# Minibinder mutations against holo-[acyl-carrier-protein] synthase

The target is holo-[acyl-carrier-protein] synthase from Lachnospiraceae.

Target sequence: MENNTAIYGVGTDLVEIARVKKAIEKNEHFLHRYYSKREQELIQQRGHRMAACAASNFAGKEAVAKAFGTGISGKVRMEQIEILRRKNGAPYVELTEDTLAYAREHYIGAIHISLTDTDSLAMAYAIAEHSAEHTDD

Starting minibinder: MSDERLGPKERILELAREAGVPISADEILSVYEFGSNEEMLAAYEAMKDLPEEEIQRRFAELMREIARR

Computed backbone of the complex, before any changes:
Amino acid sequence: MENNTAIYGVGTDLVEIARVKKAIEKNEHFLHRYYSKREQELIQQRGHRMAACAASNFAGKEAVAKAFGTGISGKVRMEQIEILRRKNGAPYVELTEDTLAYAREHYIGAIHISLTDTDSLAMAYAIAEHSAEHTDD
Amino acid sequence: MSDERLGPKERILELAREAGVPISADEILSVYEFGSNEEMLAAYEAMKDLPEEEIQRRFAELMREIARR
């Protein structure tokens, strides 16, 4: 009996918080180019921890793209991989627009993510499952 | 084609993505840290009408130059 929850891919990324902070502060287009509106709201609500949150999400998006096997390319776009937070603070992933369509076309299902950070580094780890809609013979 | 809401750094990165270049988070950040708007605009204008294969090759060269900084 085949297991329908097979792993499609895994990915990890490590990002210096200072690099993301500098990108946000010195470039007027960076935030809205690489983060969805919902993510921008999440980041802006963090006050002094804004840069750490943005860096964690940036690492998360790259980790998810690596789990897809593509990296950020073509229809797999940074702002279309949303890294959001549940009420308890746990991160979760939503895909939108072309990136969602890509995932459906390639039978990518649930995406799991774990985020951690230090004072200087943000790390993300992502696991993508094969879609449950995939039909086995 | 061009998106007037995007600056030169976003335009060159978008051009590469459309041409099928996988772009890492590190590469995105390096463009913002070490690329000037003037340099990125010049690169975009030089590359925007080229075939995808040539855009890929030239973008890889650009990233190697940026990485040396």
């Amino acid at each position: 009996m085949e297991n329908n929850t097979a792993i499609y891919g895994v990915g990890t990324d490590l990002v210096e918080i200072a690099r993301v902070k500098k990108a946000i502060e010195k470039n007027e287009h960076f935030l809205h180019r690489y983060y969805s509106k919902r993510e921008q709201e999440l980041i802006q609500q963090r006050g002094h921890r804004m840069a750490a949150c943005a860096a964690s999400n940036f690492a998360g998006k790259e980790a998810v793209a690596k789990a897809f096997g593509t990296g950020i390319s073509g229809k797999v776009r940074m702002e279309q991989i949303e890294i959001l937070r549940r009420k308890n603070g746990a991160p979760y992933v939503e895909l939108t627009e072309d990136t969602l369509a890509y995932a459906r076309e390639h039978y990518i299902g649930a995406i799991h993510i774990s985020l951690t950070d230090t004072d200087s580094l943000a790390m993300a780890y992502a696991i993508a499952e094969h879609s449950a809609e995939h039909t086995d013979d | 084609m061009s998106d007037e809401r995007l600056g030169p750094k976003e335009r060159i990165l978008e051009l590469a993505r459309e041409a099928g270049v996988p772009i890492s988070a590190d590469e995105i950040l390096s463009v913002y840290e070490f690329g000037s708007n003037e340099e990125m605009l010049a690169a975009y204008e030089a590359m925007k009408d080229l075939p995808e294969e040539e855009i890929q090759r030239r973008f890889a060269e650009l990233m190697r130059e940026i990485a040396r900084r």

All structures and binding outcomes reported here are computed predictions, not experimental measurements.

## Candidate 1

The binder takes glutamine in place of Glu14, leucine in place of Arg17 and leucine in place of Glu33. Glu14 forms salt bridges with target Arg33 and Arg77, Arg17 hydrogen-bonds to the backbone of target Gly74, and Glu33 pairs with target Arg19.

The candidate ranks far worse than the starting design, and no reliable complex emerges. Removing acids that face target arginines is a plausible cause, though the three effects cannot be separated.

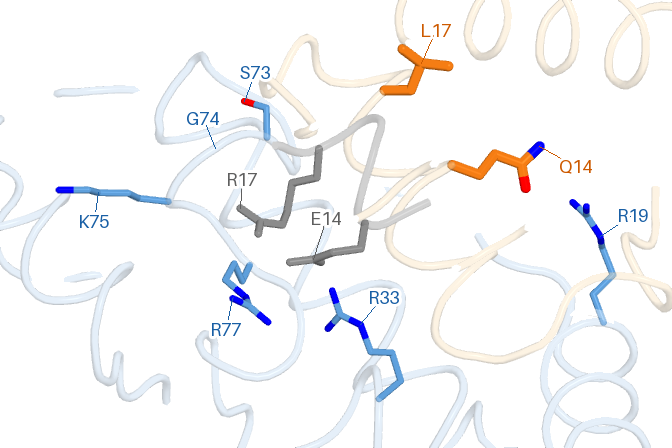
Leu17 and Gln14 overlaid on the earlier pose near target Arg33, Gly74 and Arg77, with old side chains gray, new ones orange and target residues blue. The close-ups each come from a single predicted structure, whose polar contacts are dashed; a bond that most other predictions lack is treated as absent in the text.

## Candidate 2

Methionine stands in place of Lys9, which hydrogen-bonds to target Asn27, and alanine in place of Glu10, which rests against target His29 and Arg33.

This pair ranks worse. Met9 only grazes Asn27, and Ala10 keeps Arg33 but loses His29. The binder's first helix probably suffers from losing polar side chains suited to this polar patch.

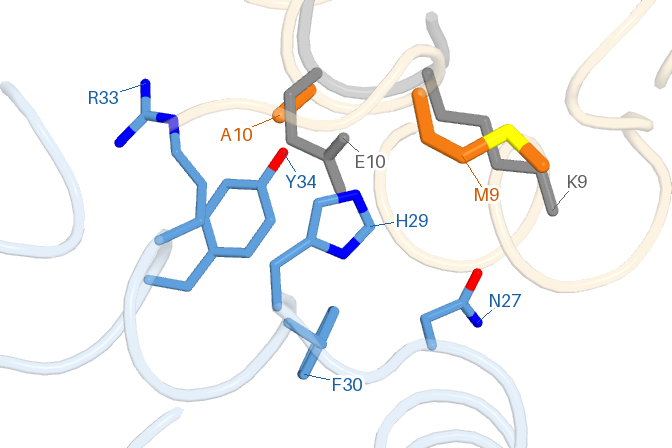
Ala10 and Met9 with target Asn27, His29 and Arg33.

## Candidate 3

The mutations are tryptophan in place of Leu6, glycine in place of Arg17 and threonine in place of Ile23. Leu6 brushes target His29 and Arg33, Arg17 lies along the target loop around Gly74, and Ile23 makes a backbone hydrogen bond with target Ile72.

The combination is predicted to be severely damaging, with no dependable pose. Glycine may destabilize the first helix as well as removing the side chain that meets the loop.

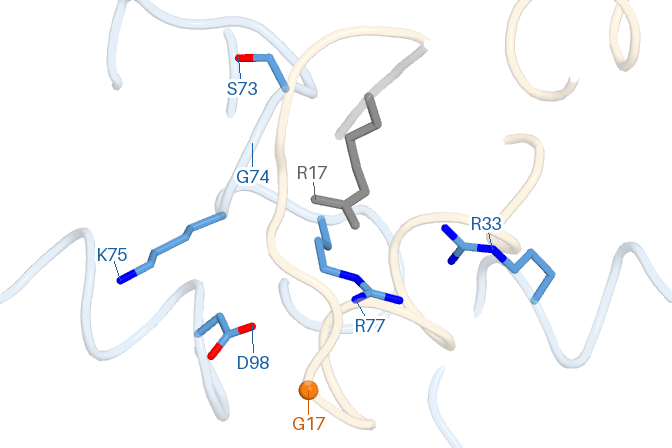
Gly17 overlaid on the earlier pose near target Ser73, Gly74 and Arg77.

## Candidate 4

This candidate has phenylalanine in place of Leu13, phenylalanine in place of Leu29 and glutamine in place of Glu33. Leu13 skims target Tyr34, Leu29 sits against target Arg19, Val20, Phe30 and Phe58, and Glu33 pairs with Arg19.

It ranks far worse. Phe13 adds no contact, Phe29 additionally reaches target Val15 and Ala23, and Gln33 loses the salt bridge. The wider packing may not offset the lost charge pair, or the rings may crowd the fit.

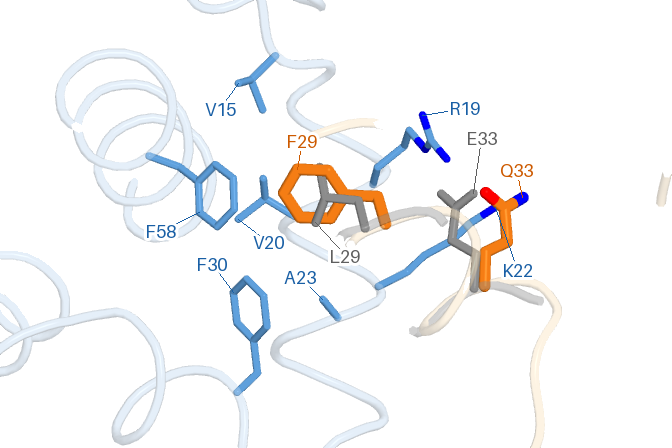
Phe29 and Gln33 with target Arg19, Val20, Phe30 and Phe58.

## Candidate 5

Arginine goes in place of Leu6, asparagine in place of Arg17 and leucine in place of Ile23. Leu6 is marginal to the interface, Arg17 binds the target's Gly74 backbone close to the like charges of target Arg33 and Arg77, and Ile23 bonds to target Ile72.

The set is predicted to be tolerated, ranking about level, and is not carried forward. Arg6 stays marginal, Asn17 hydrogen-bonds to the Ile72 backbone, and Leu23 preserves the main-chain bond. Reduced repulsion at position 17 may balance the packing lost there.

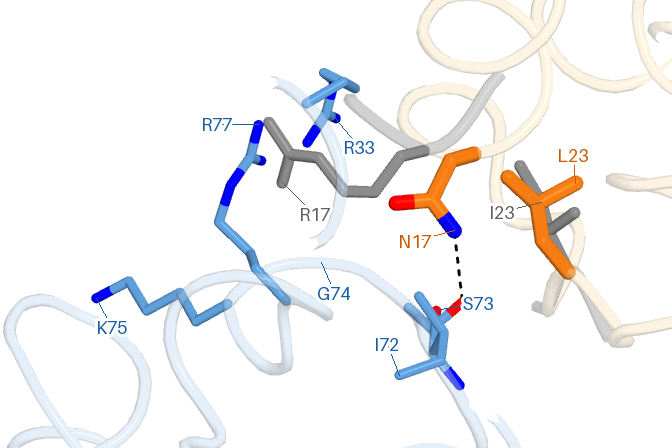
Asn17 and Leu23 with target Ile72, Ser73 and Gly74.

## Candidate 6

The binder receives glutamate in place of Arg5, alanine in place of Glu10 and leucine in place of Pro22. Arg5 bonds through its backbone to target His29, Glu10 contacts target His29 and Arg33, and Pro22 lightly touches the target loop around Ile72.

The result ranks worse. Glu5 loses the hydrogen bond, Ala10 loses His29, and Leu22 gains nothing. Ala10 also appears in candidate 2, which makes it a suspect, although it is never tested alone.

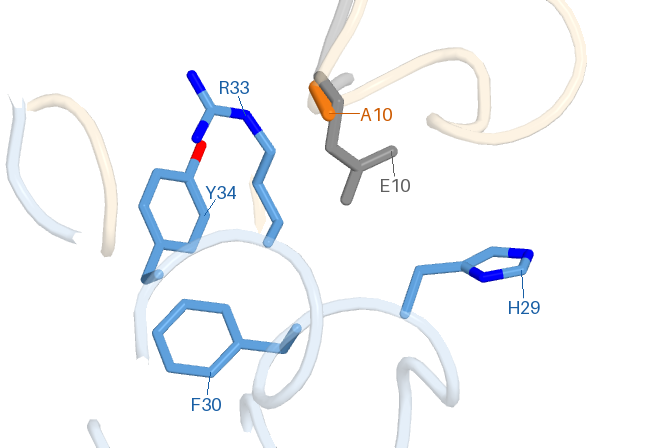
Ala10 with target His29 and Arg33.

## Candidate 7

Tryptophan is put in place of Ile23, the backbone partner of target Ile72, and isoleucine in place of Tyr32, which lies against target Asn27, Phe30 and Tyr34.

These mutations are predicted to be highly damaging, and the binder finds no trustworthy placement. Isoleucine may cover the aromatic patch poorly, or tryptophan may be too bulky beside the target loop.

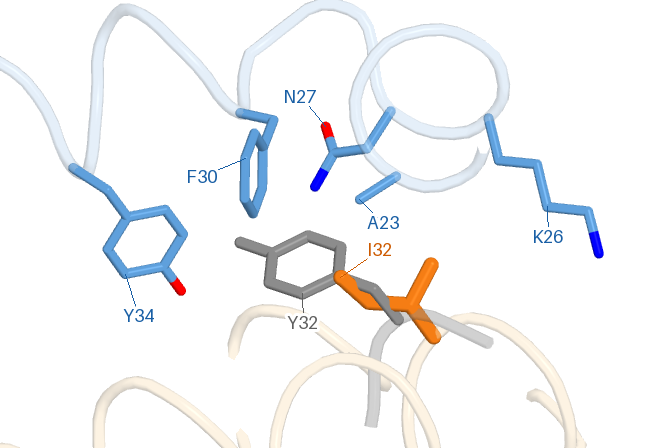
Ile32 with target Asn27, Phe30 and Tyr34.

## Candidate 8

The candidate carries phenylalanine in place of Leu6, which brushes target His29 and Arg33, and leucine in place of Ile23, whose backbone bonds to target Ile72.

It ranks better and becomes the running best. Phe6 packs against Arg33, a favorable partner for an aromatic ring, and Leu23 keeps the backbone bond. Binder Ala25 and Tyr32 gain hydrogen bonds to target Glu62 and Tyr34, respectively, while Ile28 loses target Met78. A slightly altered seating may contribute, and neither mutation can claim the gain alone.

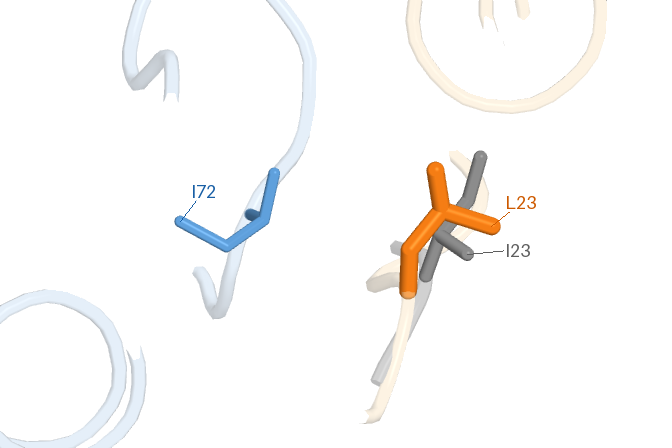
Leu23 with target Ile72.

## Candidate 9

Here aspartate is in place of Arg5, leucine in place of Phe6 and arginine in place of Glu18. Arg5 bonds to target His29, Phe6 leans on target Arg33, and Glu18 has no steady partner.

The ranking is essentially unchanged, so the running best stays. Asp5 and Arg18 make no lasting contact, and Leu6 only skims Arg33. The contacts of Arg5 and Phe6 therefore appear dispensable.

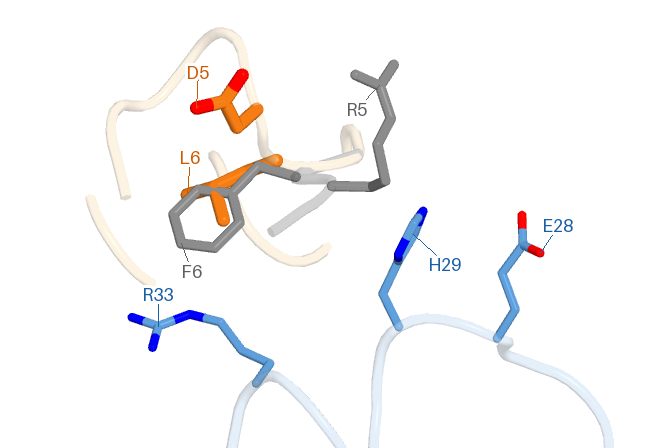
Leu6 and Asp5 with target Glu28, His29 and Arg33.

## Candidate 10

The mutations are isoleucine in place of Leu23, which bonds to target Ile72, and arginine in place of Ala25, which nestles against target Phe58 and Glu62.

The candidate ranks far worse and lacks a credible pose. Because the starting design accommodates Ile23, Arg25 is the likelier cause. Its long side chain may not fit, despite the acidic target residues nearby.

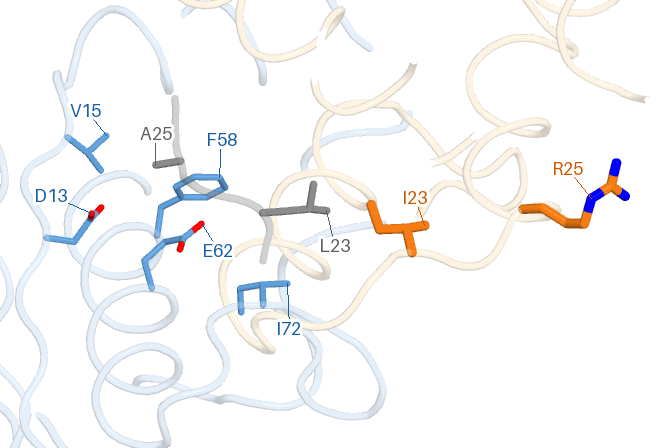
Arg25 and Ile23 overlaid on the earlier pose near target Asp13, Phe58, Glu62 and Ile72.

## Candidate 11

Histidine enters in place of Arg5, serine in place of Phe6 and glutamine in place of Arg17. The old residues contact target His29, Arg33 and the loop from Ile72 to Arg77, respectively.

All three together are predicted to be tolerated, with no gain, and are not kept. His5 meets target His32, while Ser6 makes little contact. Gln17 retains the bonds to Gly74 and adds one to the backbone of target Val76. Position 17 seems to need hydrogen bonding more than positive charge.

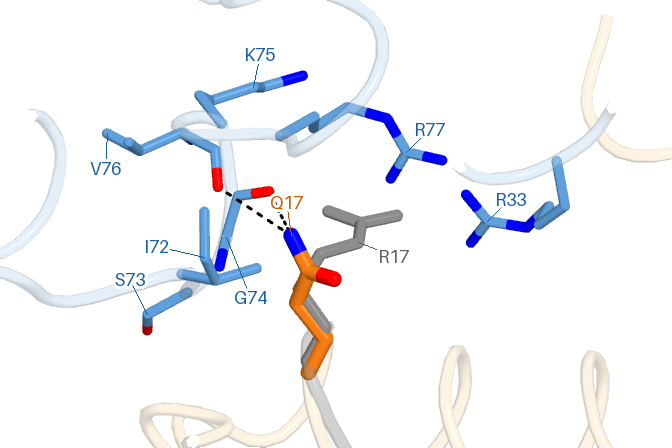
Gln17 with target Ile72, Ser73, Gly74 and Val76.

## Candidate 12

The binder takes aspartate in place of Glu14, phenylalanine in place of Gly20 and alanine in place of Asp26. Glu14 pairs with target Arg33, Gly20 grazes target Ser73, and Asp26 pairs with target Arg19.

A large loss is predicted, and the docking becomes uncertain. Ala26 cannot form a salt bridge, and phenylalanine may disturb a loop shape that glycine permits. Asp14 at least conserves the charge.

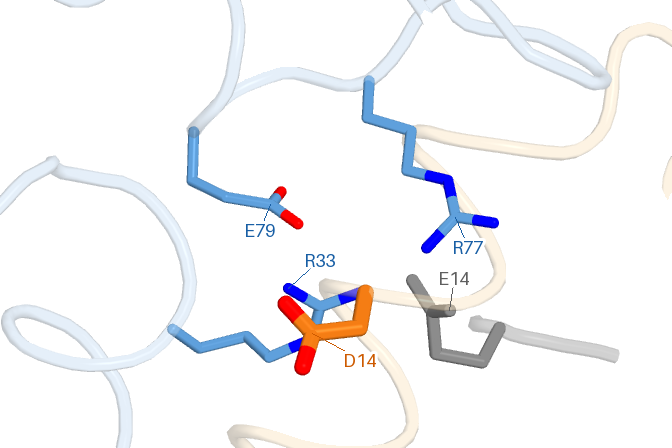
Asp14 overlaid on the earlier pose near target Arg33, Arg77 and Glu79.

## Candidate 13

Arginine stands in place of Phe6, which contacts target Arg33, and tryptophan in place of Glu33, which forms a salt bridge with target Arg19.

This pair ranks far worse, without a reliable complex. Arg6 is accommodated in candidate 5, so suspicion falls mainly on Trp33. Every replacement of Glu33 so far removes its charge and accompanies a large drop.

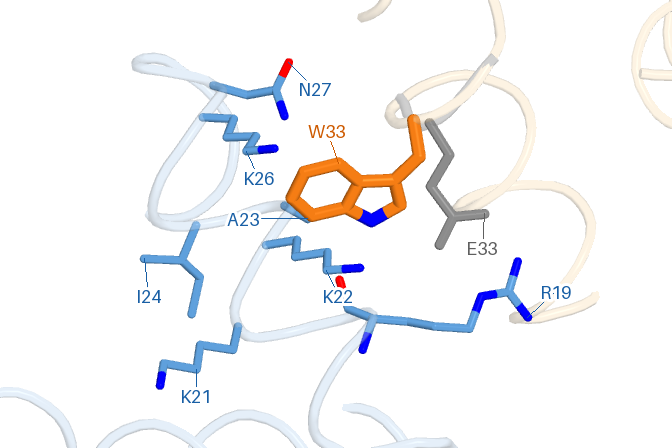
Trp33 overlaid on the earlier pose near target Arg19, Lys22 and Ala23.

## Candidate 14

This candidate has alanine in place of Glu4, arginine in place of Phe6 and arginine in place of Val21. Glu4 has no stable contact, Phe6 rests on target Arg33, and Val21 lightly touches target Ile72 and Ser73.

The set is predicted to be very damaging, and no convincing pose results. The old contacts do not explain so large an effect. Added positive charge facing an arginine-rich surface is one possibility.

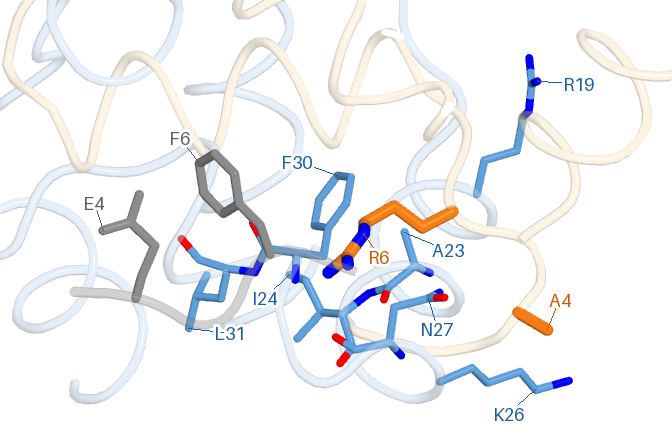
Arg6 and Ala4 overlaid on the earlier pose, with target Arg19, Asn27 and Phe30.

## Candidate 15

Alanine goes in place of Ser24, serine in place of Ala25 and glutamate in place of Asp26. Ser24 skims target Glu62, Ala25 contacts target Phe58 and Glu62, and Asp26 pairs with target Arg19.

The candidate ranks far worse and has no dependable placement. Serine often caps the start of a helix, so losing Ser24 could loosen the binder's second helix. The longer Glu26 might also meet Arg19 less well.

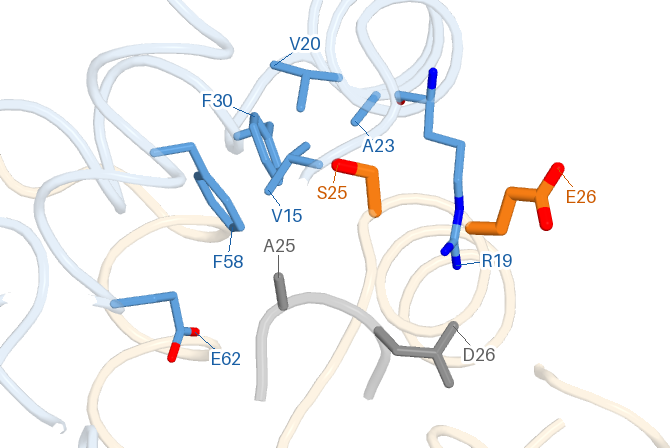
Ser25 and Glu26 overlaid on the earlier pose near target Arg19, Phe58 and Glu62.

## Candidate 16

The mutations are aspartate in place of Glu14, alanine in place of Pro22 and serine in place of Ala25. Glu14 pairs with target Arg33, Pro22 brushes target Thr70 to Ser73, and Ala25 contacts target Phe58 and Glu62.

The combination is predicted to be advantageous and becomes the running best. Asp14 keeps the salt bridge, and Ala22 remains peripheral. Ser25 retains Phe58 and the backbone bond to Glu62 while adding a hydrogen bond to target Asp13, a plausible but unisolated source of the gain. The losses in candidates 12 and 15 thus probably involve the mutations accompanying Asp14 and Ser25.

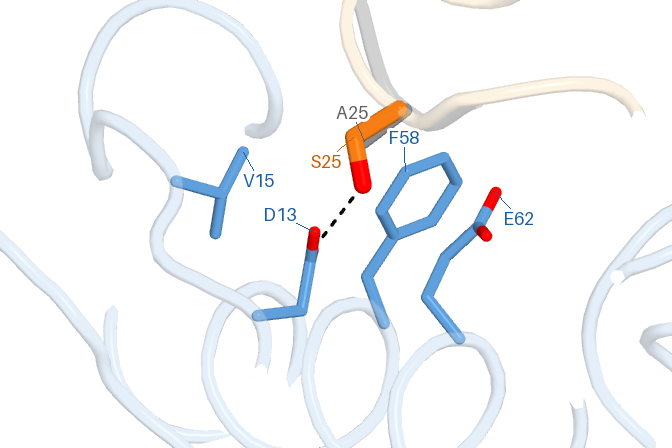
Ser25 with target Asp13, Phe58 and Glu62.

## Candidate 17

The binder receives glutamate in place of Ser25, proline in place of Ile28 and glutamate in place of Leu29. Ser25 bonds to target Asp13, Ile28 packs against target Tyr34 and Phe58, and Leu29 contacts target Arg19, Val20, Phe30 and Phe58.

It ranks far worse, and the pose is unresolved. Each mutation is a plausible cause: Glu25 faces acidic residues, proline disrupts helices, and Glu29 brings charge into a largely hydrophobic patch.

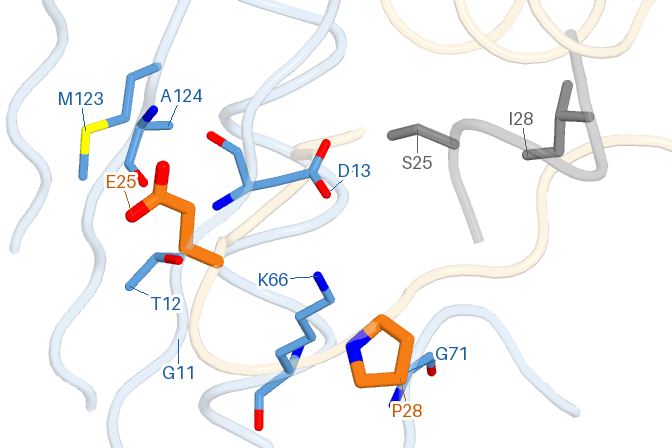
Pro28 and Glu25 overlaid on the earlier pose, with target Asp13, Lys66 and Gly71.

## Candidate 18

Tyrosine is put in place of Asp14, the salt-bridge partner of target Arg33, and phenylalanine in place of Ile28, which contacts target Tyr34 and Phe58.

The pair is predicted to be strongly damaging. Tyr14 only grazes Arg33, whereas Phe28 keeps its neighbors and reaches target Met78. The lost salt bridge is the likelier reason, in line with candidate 1, although crowding by Phe28 remains possible.

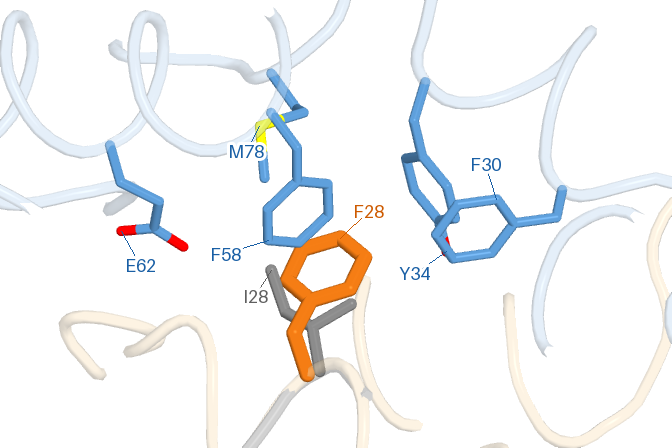
Phe28 with target Tyr34, Phe58 and Met78.

## Candidate 19

The candidate carries threonine in place of Ser24, which skims target Glu62, and aspartate in place of Ser30, which hydrogen-bonds to target Arg19.

It ranks about the same and is not adopted. Thr24 stays marginal but can still cap a helix, and Asp30 forms a salt bridge with Arg19. That arginine already pairs with binder Asp26 and Glu33, so another acid may add little.

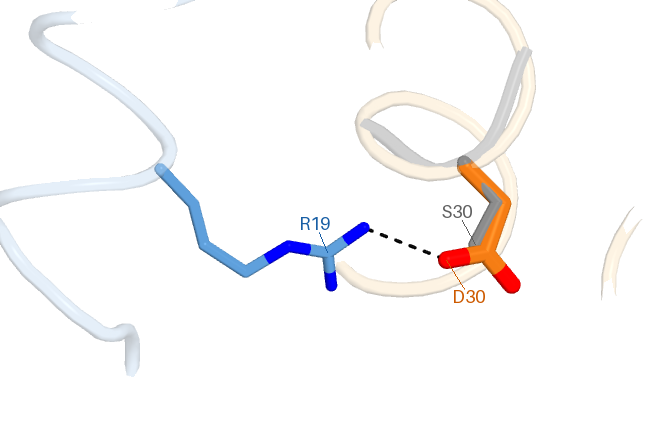
Asp30 with target Arg19.

## The final design and what the target favors

Candidate 16 is the best overall and ranks far better than the starting design, with a confidently predicted interface. It carries Phe6 and Leu23 from candidate 8, together with Asp14, Ala22 and Ser25.

Final sequence: MSDERFGPKERILDLAREAGVALSSDEILSVYEFGSNEEMLAAYEAMKDLPEEEIQRRFAELMREIARR

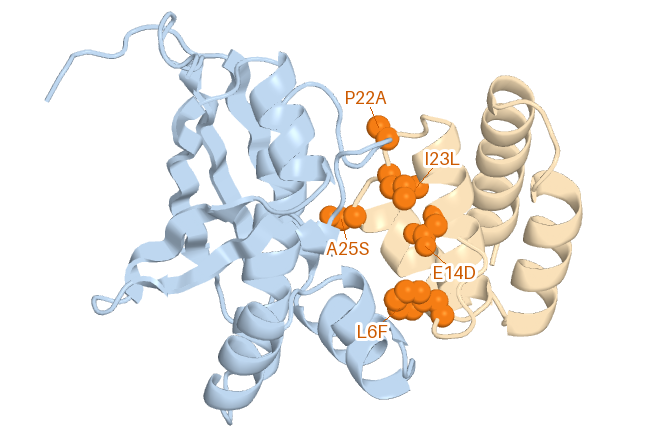
The final complex, with the target pale blue, the binder pale orange and side chains that differ from the start as orange spheres.

The predictions favor a hydrophobic center on the binder's second helix, where Ile28, Leu29 and Tyr32 cover target Val20, Phe30, Tyr34 and Phe58. Beside it, binder position 25 suits a small residue, with serine able to reach target Asp13. Acids at binder positions 14, 26 and 33 answer target Arg33 and Arg19, while Lys9 and Glu10 meet the polar patch at target Asn27 and His29.

Along the target loop from Ile72 to Arg77, the predictions favor a hydrogen-bonding side chain at binder position 17 (arginine, glutamine or asparagine) and a backbone bond from position 23, preferably leucine. Binder positions 5 and 6 appear permissive.

Since mutations always come in groups, the cautions are inferences. The predictions argue against neutralizing the interface acids, placing long charged side chains at position 25, enlarging Ile28 or Leu29 to phenylalanine, introducing glycine or proline into the contact helices, and adding bulk at positions 20, 21 or 23 of the binder's connecting loop.